# Designing a minibinder against an enterococcal immunoglobulin-like protein

The target is an immunoglobulin-like domain-containing protein from an unclassified Enterococcus.

Target sequence, possibly a single domain: MNIFKNQQRPKPPQLEIQINDYNVSNDQQISGFYTGGVLEQAKLIVNSAVLSTGGDFDNGNFTYWVGVNVLTTSDTVQLEFYSGGSLVTTKEVNITED

Starting binder: QQQEQEQAQEQEAQQEQDQLEQLLERGQADIMQIKRLLKNLKSQLKHLQNQEQKSPGTPRKREQRKQQIKYLKAKIKALEKLMKALEKQRQQ

This is the structural model for those sequences.
Amino acid sequence: MNIFKNQQRPKPPQLEIQINDYNVSNDQQISGFYTGGVLEQAKLIVNSAVLSTGGDFDNGNFTYWVGVNVLTTSDTVQLEFYSGGSLVTTKEVNITED
Amino acid sequence: QQQEQEQAQEQEAQQEQDQLEQLLERGQADIMQIKRLLKNLKSQLKHLQNQEQKSPGTPRKREQRKQQIKYLKAKIKALEKLMKALEKQRQQ
Repeated sequence: MNIFKNQQRPKPPQLEIQINDYNVSNDQQISGFYTGGVLEQAKLIVNSAVLSTGGDFDNGNFTYWVGVNVLTTSDTVQLEFYSGGSLVTTKEVNITED
Repeated sequence: QQQEQEQAQEQEAQQEQDQLEQLLERGQADIMQIKRLLKNLKSQLKHLQNQEQKSPGTPRKREQRKQQIKYLKAKIKALEKLMKALEKQRQQ
């Protein structure tokens, strides 16, 4: 059968997470999206220490509220992502400024 | 019996405070890192309180938000006590 419209790509077996740049001048929350898995919680890691726990995960989109004047461009910022209480992955957050 | 519930709540708050003090000692953390944590937690609390007022959500989401607000209030209070103690110690 040679029907081009019915081609299906195999879905990747792994979770993919994309985190939008966080602009310390303009943003109050980290945001992004995820596919290929279920995420329920995150931890905000600043300079290798857990700052807080939270995150809102809805339908493949997530946000993490940070607030004004919490992060700087000299910080190393990561989010740990959790499913079912277990750490799934850790991703770096790219920090920008105007 | 009410005393047992109050003692359990105090023990949890004390354990959180002890964990934060140990992190400060181990990681060379300083007062500025606690200020950053407080700033973040207070902003999260304000954000959740605004959501509660504007957009109540499902009953499950509303209950989760109320529990988080209660947790944040208690944690902020414990951290403010720690900050005052550390600032007093540093001024010696």

Nothing here was measured in a lab: the structures are computed, and every effect is judged from the modelled interface.

## The target strand around L51

The first variant, L37M, is predicted to bind much more tightly and becomes the working design. Both leucine and methionine at this helix 2 position rest against target L51, but the longer, flexible methionine may fit better. Binder E16 and Y71 also gain hydrogen bonds to target T53, while binder N40 leaves L51.

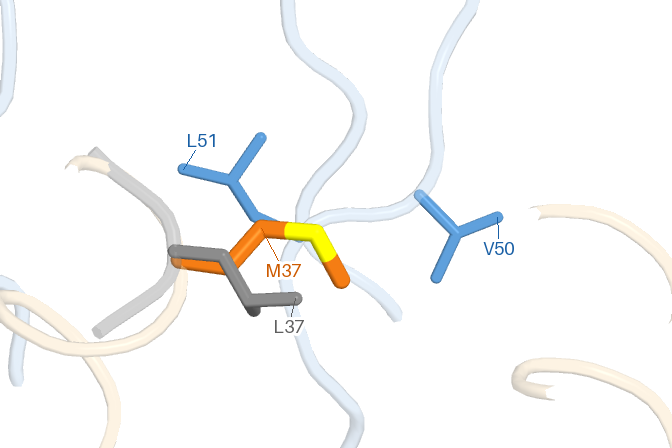
L37M beside target V50 and L51, with the old side chain gray, the new one orange and target residues blue. Dashes in these pictures mark polar contacts in a single prediction; the text counts only contacts that most of the models share.

E16D+Q68G leaves predicted binding about the same and is not kept. Binder E16 in helix 1 loses its hold on target V50 and T53, and Q68 in helix 3 loses its hydrogen bond to the T53 backbone. These contacts appear dispensable.

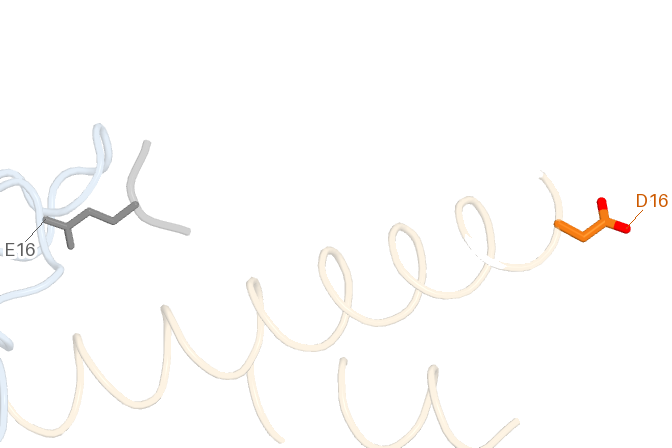
E16D, with the old binder overlaid on the new pose and no target residue near enough to draw.

## Helix 2 against target S52 and W65

With N40Q+S43D, the modelled interface deteriorates sharply. Binder N40 hydrogen-bonds to target S52 and the backbone of W65 and V66, whereas the longer glutamine only lies against L51 and V70. Binder S43 hydrogen-bonds to W65, and aspartate makes no lasting contact. Either loss could explain the result.

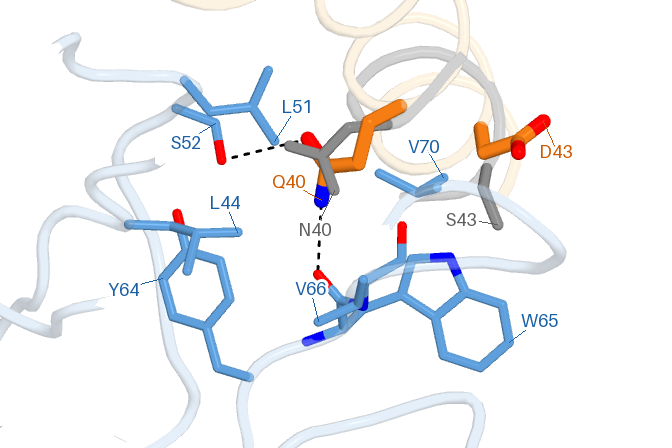
N40Q+S43D with target L44, L51, S52, Y64, W65, V66 and V70.

E12A+N40K is expected to be a far weaker binder. The model cannot place it reliably, so its contacts are unknown. Alanine cannot form binder E12's salt bridge to target K43, and a long, charged lysine probably suits the site of N40 poorly.

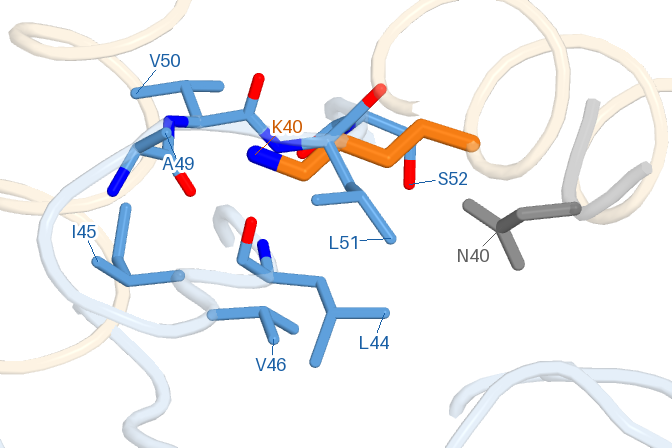
N40K overlaid on the earlier pose, near target L44, V46, L51 and S52.

H47D alone is predicted to be severely damaging, again leaving the binding pose uncertain. Binder H47 lies against target W65. Aspartate has no ring and carries a negative charge, which plausibly makes it a poor partner for a tryptophan.

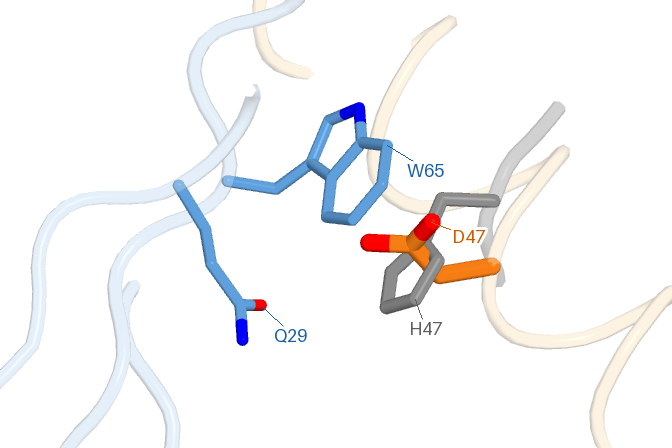
H47D overlaid on the earlier pose, with target Q29 and W65.

S43N is predicted to bind more weakly. The binder backbone still hydrogen-bonds to target W65, but the serine side chain's bond is gone. Asparagine instead bonds to the target V66 backbone and touches G67, which apparently does not compensate.

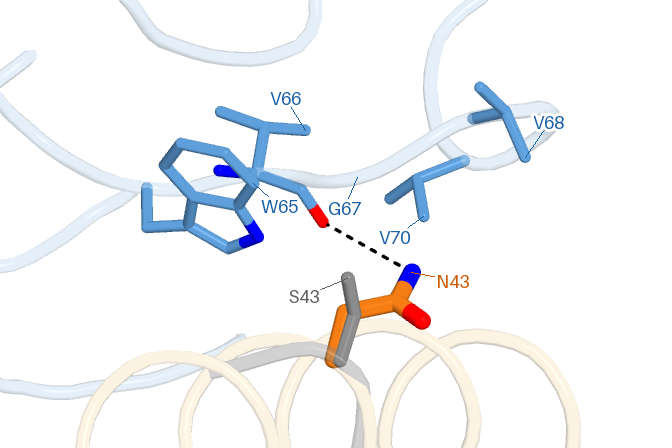
S43N among target W65, V66, G67, V68 and V70.

E12A+S43M is a much poorer predicted binder. Methionine contacts target V68 and loses both of the serine's bonds to W65, while binder Q44 loses its bond to the W65 backbone. The E12 salt bridge disappears too, so the changes cannot be separated.

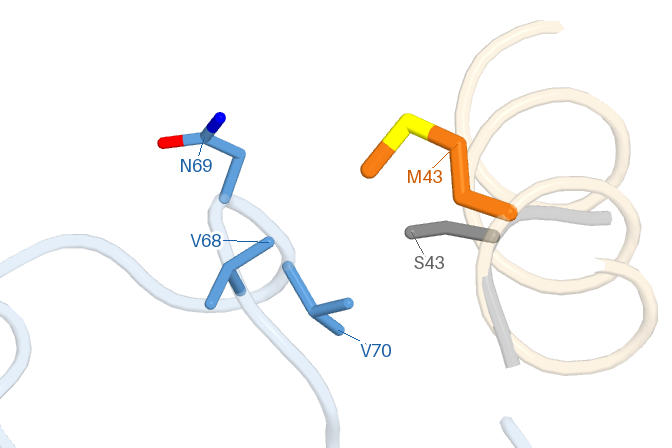
S43M near target V68, N69 and V70, with the old binder overlaid on the new pose.

Q9R+S43P is also predicted to bind far more weakly. Binder position 9 has no stable target contact in either form. Proline gives up the bonds to target W65 and tends to distort helices, which may explain why binder K39, a turn away, releases target N69 and V70.

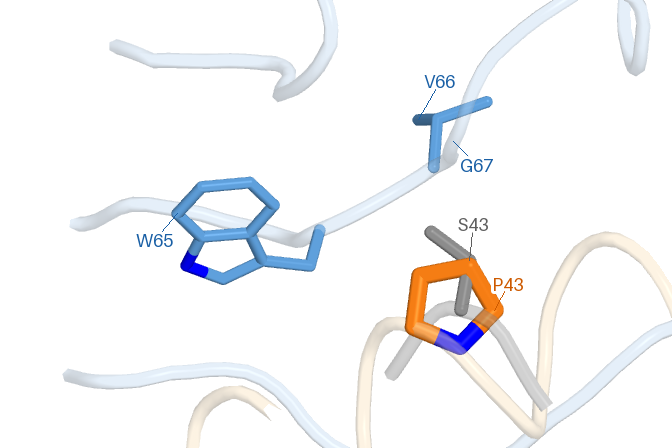
S43P beside target W65, V66 and G67.

## The target loops and neighbouring strands

E16D+K39I is predicted to be tolerated, without a gain, and the working design stays. Isoleucine loses binder K39's hydrogen bond to the target N69 backbone but still lies against V70, so nonpolar contact may suffice here. Binder D16 again falls away from target V50 and T53.

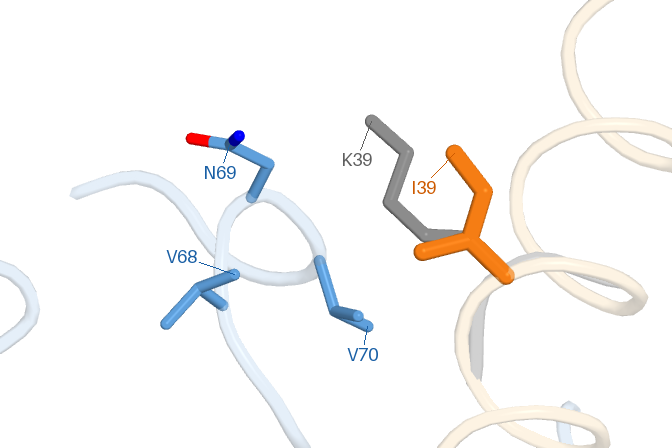
K39I beside target V68, N69 and V70.

Q68Y makes little difference to predicted binding and is set aside. Tyrosine preserves the glutamine's hydrogen bond to the target T53 backbone, although binder E16, Q44 and Y71 each lose a bond. With the earlier glycine result, this suggests a permissive position.

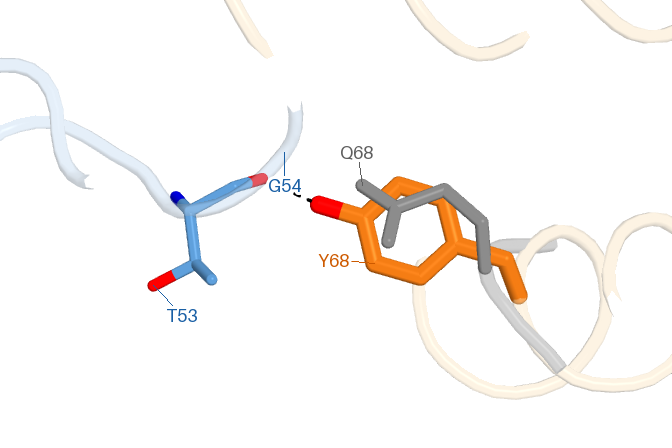
Q68Y next to target T53 and G54.

For M37L+S43A, the modelled interface deteriorates greatly. Leucine still meets target L51, while alanine, lacking a hydroxyl, only grazes W65, V66 and G67. Because this variant also undoes the favourable L37M, it cannot show what the hydroxyl alone is worth.

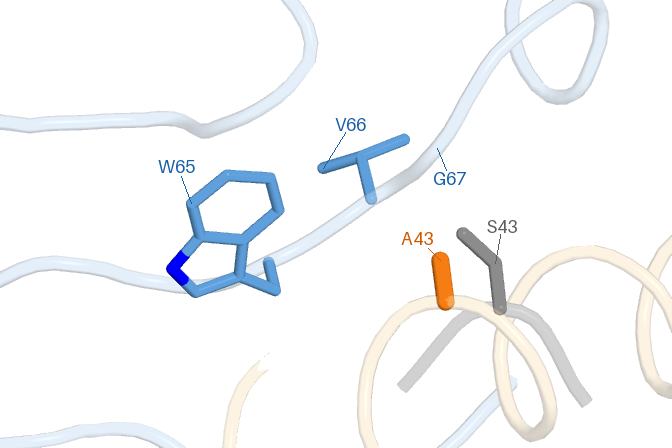
S43A with target W65, V66 and G67.

K39S+Q44K is expected to be a much weaker binder and has no dependable modelled pose. In the working design, Q44 lies against target W65 and hydrogen-bonds to its backbone and to S52, a role lysine may fill poorly. Serine may also be too short to replace K39 against target V70.

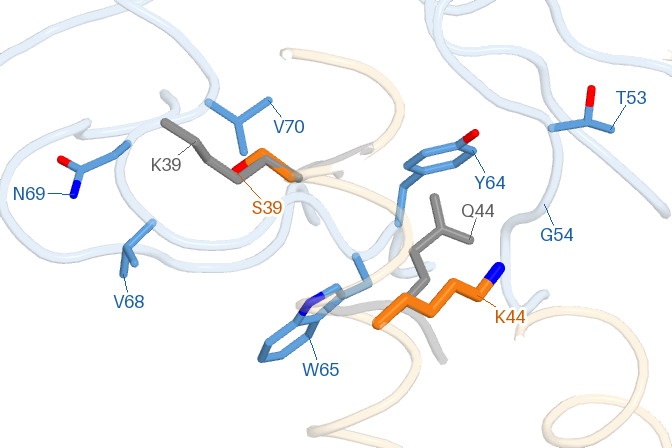
K39S+Q44K with target T53, Y64, W65, N69 and V70.

E12D is predicted to be neutral and is not carried forward. The shorter aspartate loses the salt bridge to target K43, so that pairing seems to contribute little. This points toward N40K and S43M as the main problems in the two E12A variants.

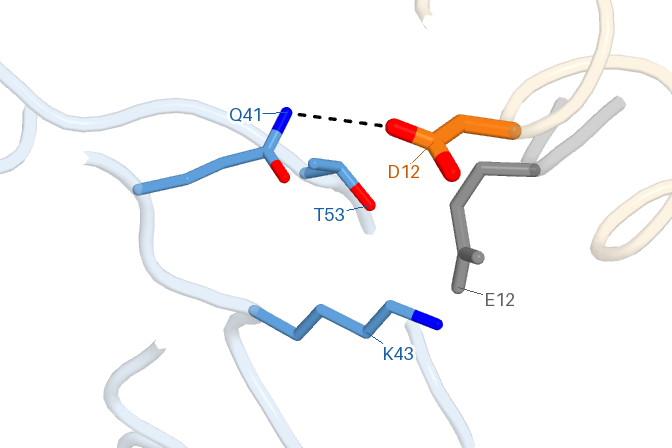
E12D near target Q41, K43 and T53.

E16D+K61M is a poorer predicted binder. Binder K61 in helix 3 forms a salt bridge with target D56 and touches D58, and uncharged methionine does neither. Binder positions 16, 68 and 71 also lose their bonds to target T53. Since E16D appeared in two neutral variants, losing the lysine is the likelier cause.

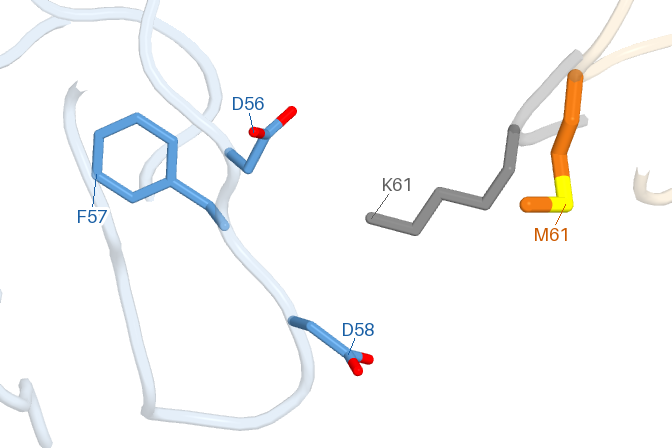
K61M beside target D56, F57 and D58.

## The three helices along target A49 to T53

S55D+K75R is predicted to be advantageous and becomes the working design. Binder position 55, in a loop, has no persistent target contact before or after. In helix 3, R75 just brushes target L51 and S52, where lysine had no stable contact. These faint contacts do not clearly explain the gain.

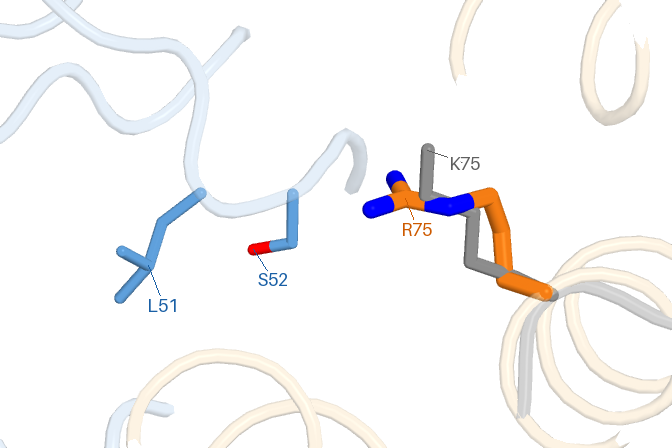
K75R near target L51 and S52.

N40Y+Q68Y is predicted to bind much more weakly. Binder Y40 keeps hydrogen bonds to target S52 and W65 but loses the one to V66, while Y68 shifts from target T53 to Q41, G54 and G55. Binder K39 also releases target N69. Q68Y alone was neutral in the previous working design, so the bulky ring at position 40 is the likelier problem, despite its extra packing.

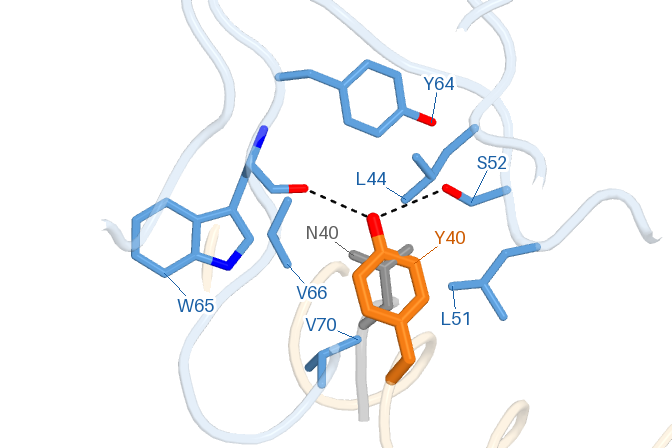
N40Y among target L44, L51, S52, Y64, W65, V66 and V70.

With E16D+Q33L, the modelled interface improves, and both changes are kept. Binder L33 in helix 2 makes a nonpolar contact with target A49, which glutamine did not reliably touch. This time D16 keeps the glutamate's links to target K43 and T53 and adds contact with V50, as does binder Q19. The leucine is a plausible source of the gain, but neither change was tested alone.

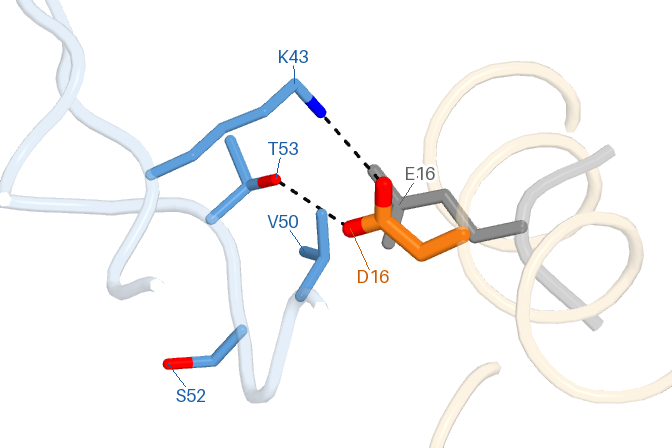
E16D with target K43, V50, S52 and T53.

## What the target asks of a binder

The best design carries E16D+Q33L+L37M+S55D+K75R. It has a confidently modelled interface and is predicted to bind far more tightly than the starting binder.

Final sequence: QQQEQEQAQEQEAQQDQDQLEQLLERGQADIMLIKRMLKNLKSQLKHLQNQEQKDPGTPRKREQRKQQIKYLKARIKALEKLMKALEKQRQQ

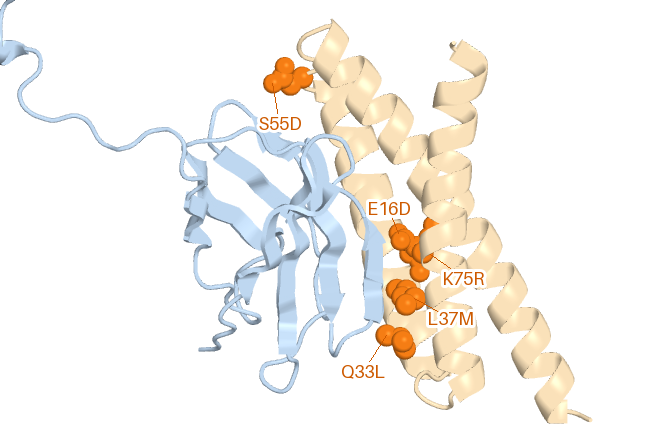
The final complex, with the target pale blue, the binder pale orange and the changed side chains as orange spheres.

The predictions favor a binder whose helix 2 carries the interface. It presents compact, neutral hydrogen-bonding side chains at N40 and S43, facing target S52, W65 and V66, with Q44 and the ring of H47 against W65. Every variant that replaces one of these four fares worse, although only S43N and H47D are tested alone. Added bulk or charge at these positions, and proline at 43, are best avoided.

Beside this polar centre, the predictions favor nonpolar contact: methionine rather than leucine at binder position 37 against target L51, and probably leucine at 33 against A49. They also appear to favor a positive charge at binder position 61, facing target D56. D55 and R75 are supported only as a pair. Binder positions 12, 16 and 68 accept some substitutions, and 39 accepts isoleucine, so a contact seen in a model is not necessarily one that predicted binding depends on.